Mutating a minibinder against an archaeal MobA-like protein

The starting design is a 63-residue minibinder directed at an archaeal MobA-like NTP transferase domain-containing protein. Every structure and binding outcome here is computed, not measured.

Target sequence: MKAYIPVKTSERLPGKHLMKICGRPMLDIVREKLSQIGEVVILSKLNIPFPYEYDHSENIMELVYGLSMTNDSFMIVAGDMPFFTPKDLNIILSAFSGKSIVPVHNNGRMEPLFAIYSGRLEMGTNLRDMLRRSGFVGIDAGLFSKNAFFNVNTQSDLSKANEICKNCFE

Starting design: MRLIVEVEFELDGIRVLARVRLDDDGRRILTASLEPIGDSDPTDEDFARAFREGKRRVRELLR

A model of the two together, with the target as the first chain:
């Protein structure tokens, strides 16, 4: 499964994708885990010290829509989501059956930046709207590991992320 | 050997297919998913209710 990691500017935590979590740049953690399932492409508007393709899109909806025109299926994973496991990848991959599949929490919240997109997508006002318009399968987010969808967006999140690492290694 | 249980139902005008993959003993849910089918355009709240109802219906089949 080809995977794309969109990298965007962060006003709340500038340079976050290069900040260290568990002693490694966060983006490298995400890229390495995804490399276990196939080719990984980092898409960035920023100059970063990783191999990447330039992101020509205006927003995430245009990015995902454009990818759907050149790929039968692909996975999108946020670059700020360092704690999903190989088992979490297997859960969504084994449930994929040719239709876009997205984790859904009990309150209806989707994880559109940990999802497999498939087929031609219809443009929407956000990724959730694109999934609803295009047709999708919702997979139970409760099947995934405790910290699978934890995003690092603030300094407080970064501190929590490094506490998670400390507990895992001790 | 995989065991897959599928339940199609309608809730509040939304047709859905619930699909559950079980372990070899048929006791542990390995994956649970729900697909809106037909021409419905569910709200997030409608989908969440259908998702919970689908899991409930599958658990009843496992009794």
């Amino acid at each position: 499964m080809k995977a794309y990691i969109p990298v965007k500017t962060s006003e709340r935590l500038p340079g976050k994708h290069l900040m260290k979590i568990c002693g490694r740049p966060m983006l490298d953690i995400v890229r390495e885990k995804l490399s276990q399932i196939g080719e990984v492409v980092i898409l960035s508007k920023l100059n970063i010290p990783f191999p990447y393709e330039y992101d020509h899109s205006e927003n995430i909806m245009e990015l995902v829509y454009g990818l759907s025109m050149t790929n039968d299926s692909f996975m999108i994973v946020a670059g700020d989501m360092p704690f999903f496991t190989p088992k979490d990848l297997n859960i969504i991959l084994s449930a994929f059956s040719g239709k876009s599949i997205v984790p859904v929490h009990n309150n209806g919240r989707m994880e559109p930046l940990f999802a497999i997109y498939s087929g031609r997508l219809e443009m929407g006002t956000n990724l959730r709207d694109m999934l609803r318009r295009s047709g999708f399968v919702g997979i139970d987010a409760g099947l995934f590991s405790k910290n699978a969808f934890f995003n690092v967006n603030t300094q407080s999140d970064l501190s929590k992320a490094n506490e998670i690492c400390k507990n895992c290694f001790e | 050997m995989r065991l897959i249980v599928e339940v199609e139902f309608e809730l509040d005008g939304i047709r859905v297919l619930a699909r559950v993959r079980l372990d070899d003993d048929g006791r542990r849910i390995l994956t649970a998913s729900l697909e809106p089918i037909g021409d419905s355009d569910p709200t997030d709240e409608d989908f969440a209710r259908a998702f919970r109802e689908g899991k409930r219906r599958v658990r009843e089949l496992l009794r």

The binder's third strand lies alongside a target strand, with backbone hydrogen bonds from binder Ala32 to target Asp140 and from binder Leu34 to target Gly138. The binder's helix adds Phe47 and Phe51 to the interface, along with salt bridges from its Asp44 and Lys55. Mutations are always in the binder, and each design is compared with the working design, the best so far.

1. Q: Helix residue Ala48 grazes the target's Asn106–Gly108 loop. Is A48E predicted to be affinity-enhancing, affinity-reducing or neutral? A: Affinity-reducing. No reliable pose emerges, perhaps because a long, charged side chain crowds the loop.

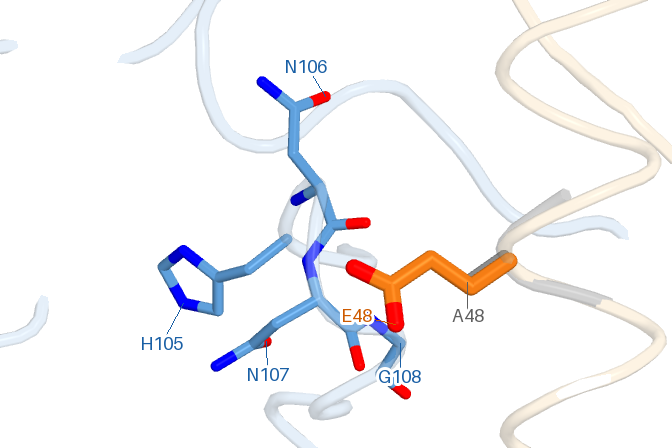
A48E, laid onto the earlier pose beside target His105–Gly108, with the old side chain gray, the new one orange and target residues blue. Dashes in these pictures mark polar contacts in a single prediction; a bond that most other predictions lack is treated as absent in the text.

2. Q: Ala32 pairs with target Asp140 through its backbone. What does A32M do to predicted affinity? A: Leaves it about the same, so we keep Ala32. Methionine makes the same hydrogen bond, which needs no particular side chain.

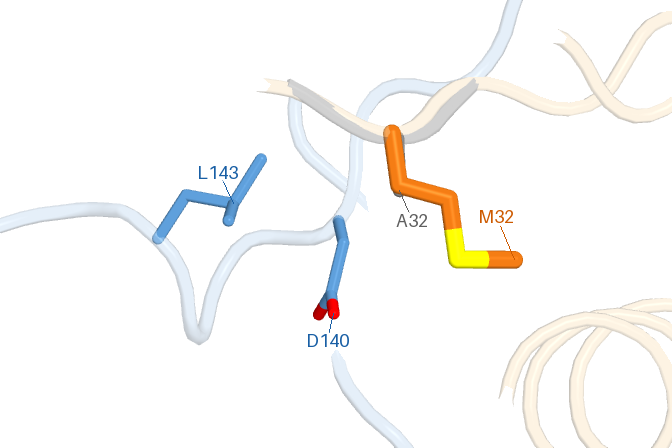
A32M with target Asp140 and Leu143.

3. Q: Strand residue Glu35 touches target Val137 and salt-bridges target Lys99, while helix residue Lys55 bonds to target Asn106 and Asp140. Would you expect E35A with K55Y to loosen the hold? A: Yes, the predicted hold loosens, and the placement becomes uncertain. Both mutations remove a salt-bridging charge, so either could be responsible.

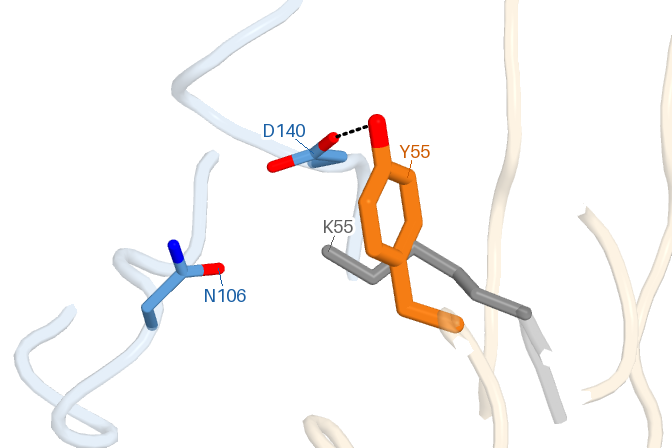
K55Y with target Asn106 and Asp140.

4. Q: Loop residue Asp41 just brushes target Arg132. Would ordering D41N give us a better binder? A: No, a roughly equivalent one is predicted, and we leave it aside. Asparagine brushes the same arginine, suggesting that the charge contributes little.

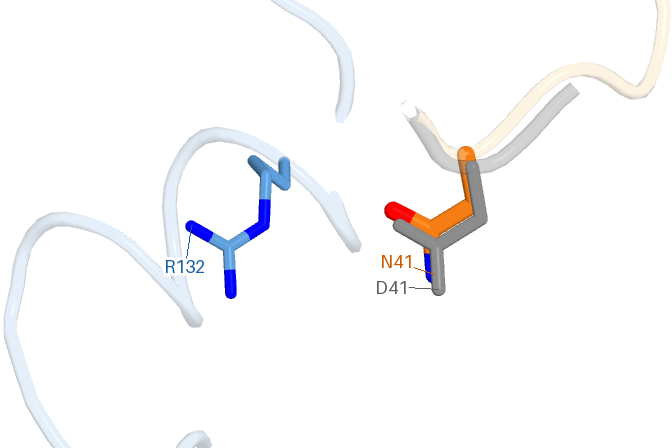
D41N with target Arg132.

5. Q: Ala32 pairs with target Asp140, and the helix's Phe51 rests against that same residue. How does predicted binding shift with A32G and F51Y? A: Downward, with no dependable pose. Glycine may make the strand too flexible, or tyrosine's hydroxyl may fit poorly.

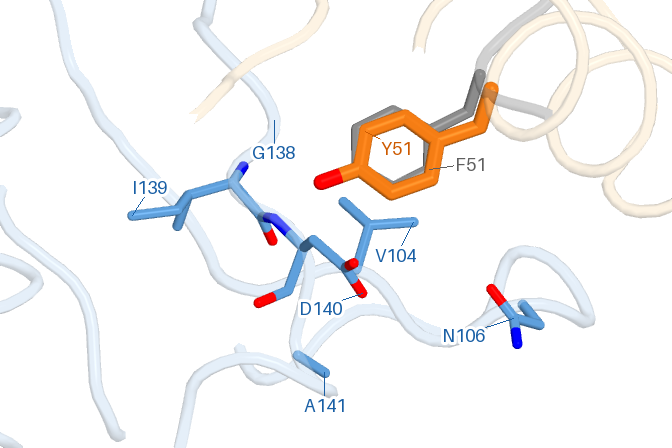
F51Y with target Val104, Asn106 and Gly138–Ala141.

6. Q: Ala48 skims the target's Asn106 loop, and Phe51 contacts target Asp140. How would you classify A48V with F51L? A: Affinity-reducing, by prediction, and the binder finds no settled position. Valine may crowd the loop, as suspected for glutamate, while leucine gives up the flat ring.

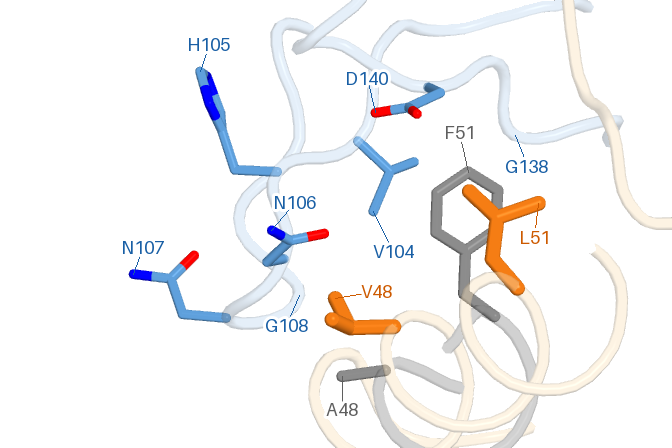
A48V and F51L, laid onto the earlier pose near target Val104–Gly108, Gly138 and Asp140.

7. Q: Ala32 bonds to target Asp140, and helix residue Asp44 salt-bridges target Arg128 and Arg132. What do A32V and D44E do to predicted affinity? A: They raise it, and this becomes the working design. The strand pairing slides by two residues: Val32 now bonds to target Gly138, and binder Leu30 to target Asp140. Binder Arg28 and Leu30 reach target Leu143, while binder Arg21 loses its hydrogen bond to target Ser94. Glu44 keeps both salt bridges and also lies against both arginines. Valine's preference for strands and glutamate's longer reach could each help.

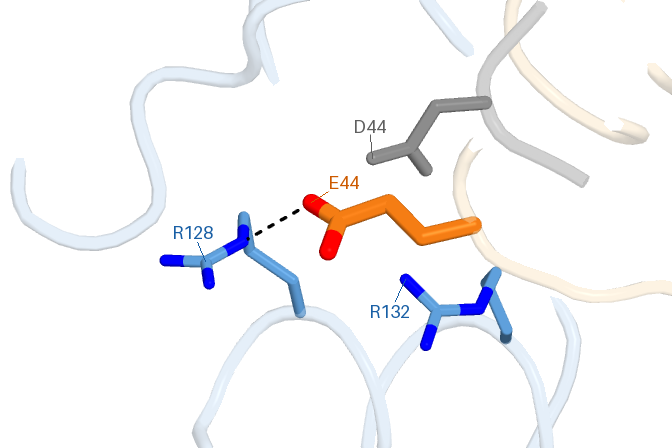
D44E with target Arg128 and Arg132.

8. Q: Arg21, on the second strand, now contacts target Ala95, and Phe51 covers target Val104 and Gly138. Would you expect R21E with F51L to loosen the hold? A: Yes, it is predicted to loosen, with no trustworthy pose. Either the reversed charge or the lost ring could explain this.

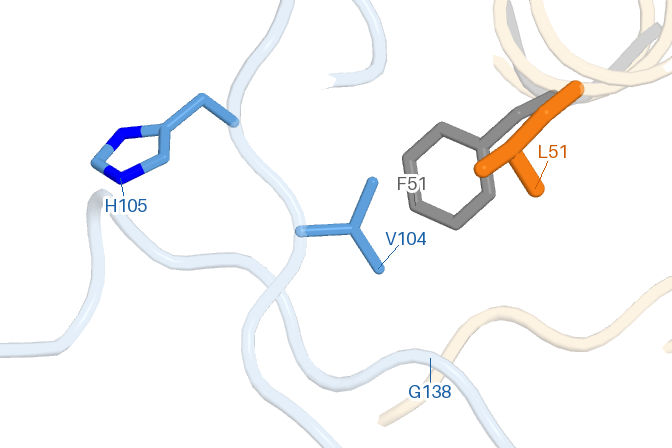
F51L, laid onto the earlier pose near target Val104, His105 and Gly138.

9. Q: Glu44 salt-bridges target Arg128 and Arg132. Would ordering E44Q give us a better binder? A: No, the prediction is about equal, so Glu44 stays. Glutamine hydrogen-bonds to the backbone of target Asn107 and touches target Gly108 and Arg128, while binder Val32 slides back to target Asp140. The new contacts may offset the lost salt bridges, so the charge seems to matter more for pose than for predicted strength.

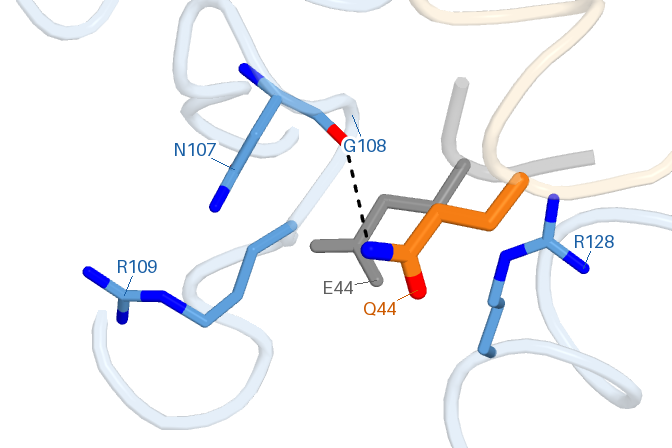
E44Q, with the old binder laid onto the new pose, near target Asn107–Arg109 and Arg128.

10. Q: Arg21 leans on target Ala95. How does predicted binding shift with R21K alone? A: Downward. Lysine hydrogen-bonds to the backbone of target Ser94, the strand returns to its starting pairing, and the contacts with target Leu143 disappear. Positive charge alone apparently cannot replace arginine. E44Q caused a similar slide without penalty, so the slide does not fully explain the loss.

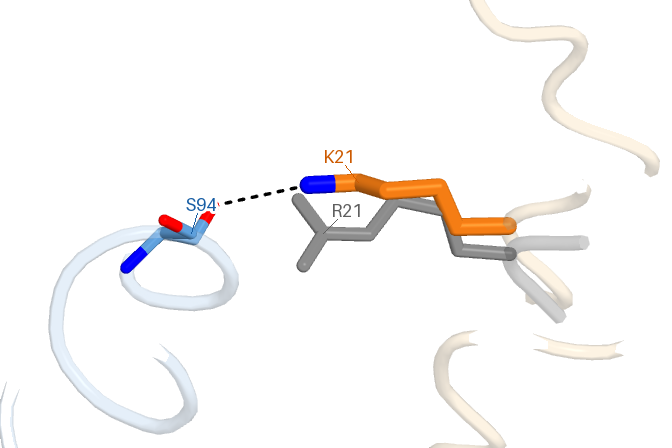
R21K, with the old binder laid onto the new pose, near target Ser94.

11. Q: Strand residue Thr31 sits against target Val137 and Ile139, and helix residue Phe47 against target Arg132 and Phe136. How would you classify T31G with F47L? A: Strongly affinity-reducing, by prediction, with no convincing pose. Both mutations shrink side chains that meet hydrophobic target residues, probably leaving gaps.

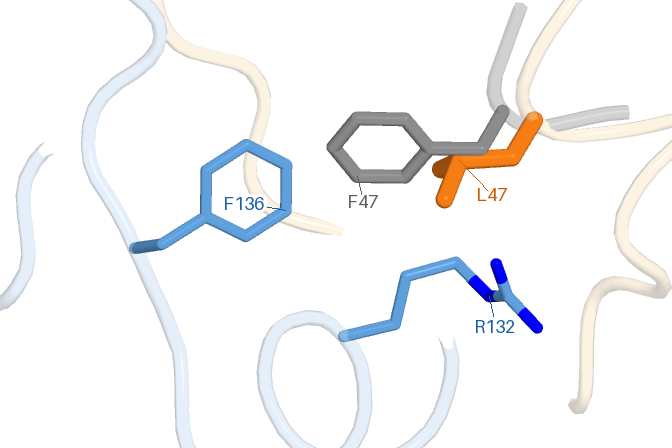
F47L, laid onto the earlier pose near target Arg132 and Phe136.

12. Q: Take the same Thr31 and Phe47, with the same target neighbors. What do T31A and F47Q do to predicted affinity? A: They reduce it sharply, and the pose is unresolved. Alanine restores a methyl group relative to glycine, but threonine's branch and the aromatic ring are still missing. We cannot tell which matters more.

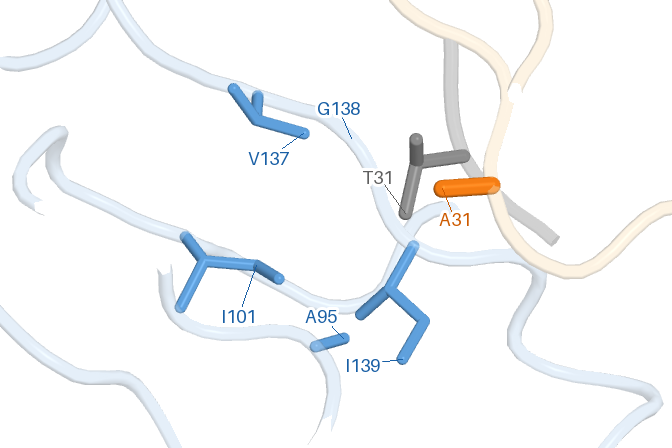
T31A, laid onto the earlier pose near target Ala95, Ile101 and Val137–Ile139.

13. Q: Arg21 meets target Ala95, and Phe51 meets target Val104 and Gly138. Would you expect R21K with F51I to loosen the hold? A: Yes, the predicted hold loosens greatly, and no clear pose remains. R21K alone cost less, which suggests that isoleucine adds harm. A branched side chain may cover the target's glycine less well than a flat ring.

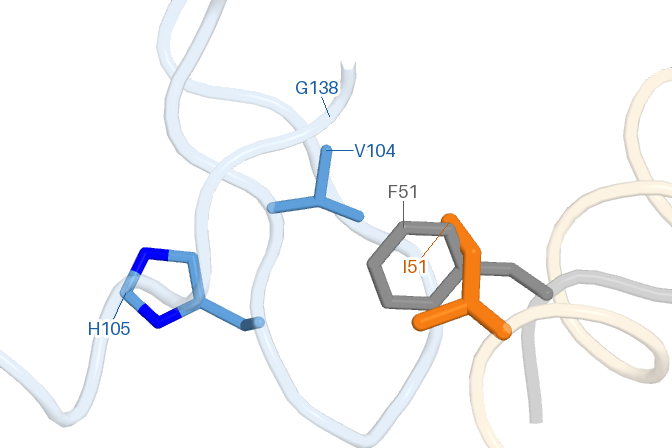
F51I with target Val104, His105 and Gly138.

14. Q: Strand residue Ser33 only skims target Lys99, Phe136 and Val137. Would ordering S33E give us a better binder? A: Yes, a far better one is predicted, and it becomes the working design. Glutamate forms a salt bridge with target Lys99 and lies against target Val137. It seems to supply both the reach and the charge that serine lacked.

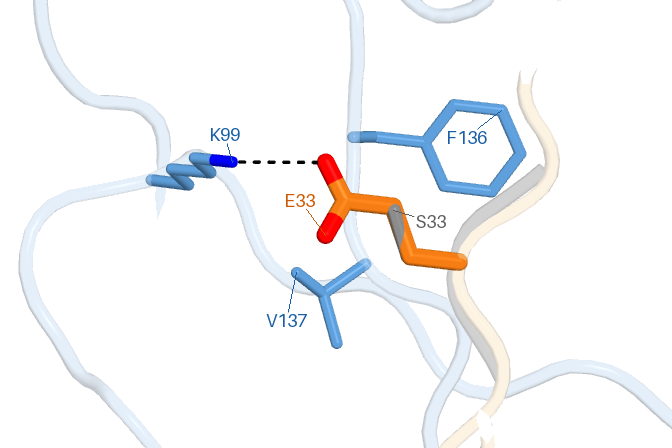
S33E with target Lys99, Phe136 and Val137.

15. Q: Asp23, on the second strand, has no lasting target contact, while Arg28, on the third, rests on target Leu143. How does predicted binding shift with D23T and R28K? A: Upward, and we carry both forward. Thr23 makes no lasting contact either, Lys28 only grazes the leucine, and binder Leu30 trades target Leu143 for target Ala95. These contacts do not explain the gain.

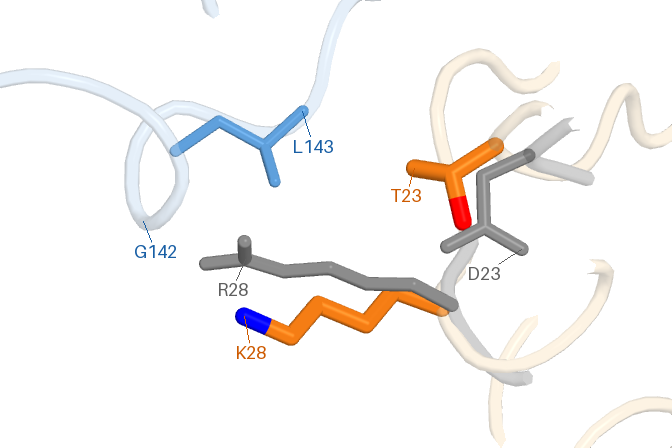
R28K and D23T, with target Gly142 and Leu143.

16. Q: Arg21 now lightly touches target Ser94 and Ala95, and Glu33 engages target Lys99 and Val137. How would you classify R21H with E33Q? A: Strongly affinity-reducing, by prediction. His21 has no stable target contact, and Gln33 keeps the valine contact but loses the salt bridge. That fits a role for the charge at 33, though histidine may share the blame.

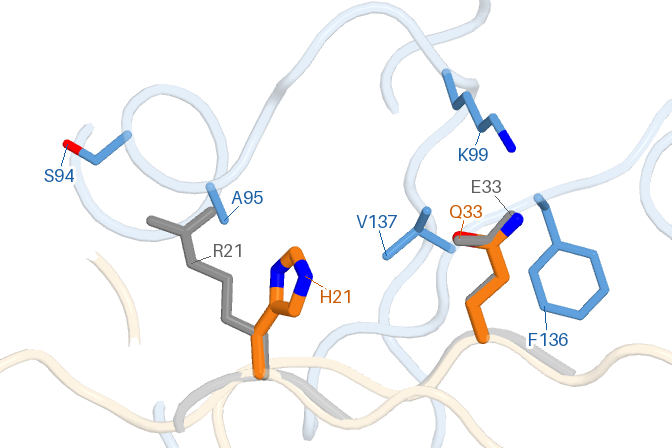
E33Q and R21H, with target Ser94, Ala95, Lys99, Phe136 and Val137.

17. Q: Neither Asp25 nor Asp41, both in loops, holds a consistent target contact. What do D25E and D41N do to predicted affinity? A: They raise it, and both join the working design. The new residues also lack steady contacts, so any effect is probably indirect. Binder Arg27, Ile29 and Leu30 gain contacts with target Ile91, Leu143 and Asp140, respectively, while Leu30 leaves target Ala95 and binder Glu44 lies less closely against target Arg128. D41N alone was neutral, but in a different background, so we cannot credit D25E alone.

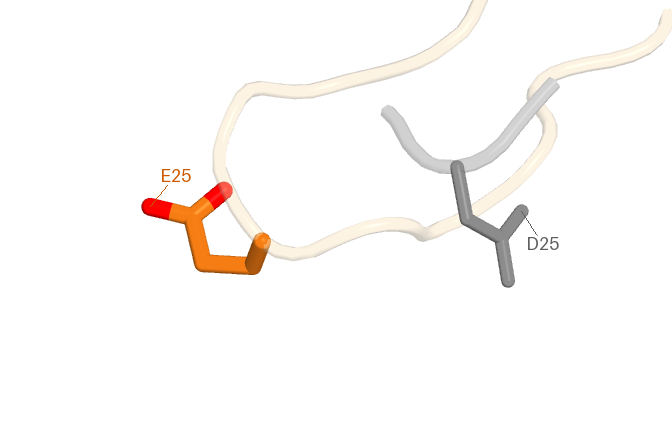
D25E, with the old binder laid onto the new pose and no target residue close enough to draw.

The best design overall is design 17, carrying D23T, D25E, R28K, A32V, S33E, D41N and D44E. It is predicted to bind far better than the starting design, with a confidently modelled interface.

Final design: MRLIVEVEFELDGIRVLARVRLTDEGRKILTVELEPIGDSNPTEEDFARAFREGKRRVRELLR

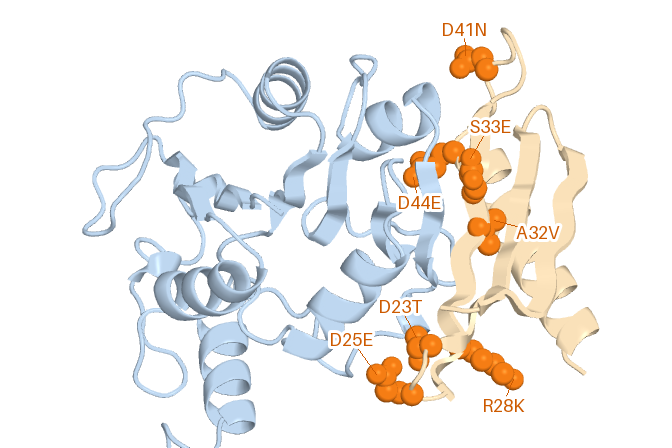
The final complex, with the target pale blue, the binder pale orange and side chains that differ from the start as orange spheres.

What does this target want? The predictions favor a paired strand, with the backbones of binder Leu30, Val32 and Leu34 bonded to target Asp140, Gly138 and Phe136. They favor binder Thr31 against target Val137 and Ile139, and aromatic rings at binder 47 and 51 over target Phe136 and Val104, although these positions were only changed in pairs.

Around that core, the predictions favor complementary charges. The clearest is binder Glu33, which joins binder Glu35 at target Lys99. Binder Lys55 and Arg59 meet target Asp140, and binder Glu44 meets target Arg128 and Arg132, though glutamine does about as well at 44. The predictions also favor keeping the binder's Arg21 and its small Ala48. They argue against glycine in the pairing strand, replacing either ring, and removing the charges that face target Lys99 and Asp140.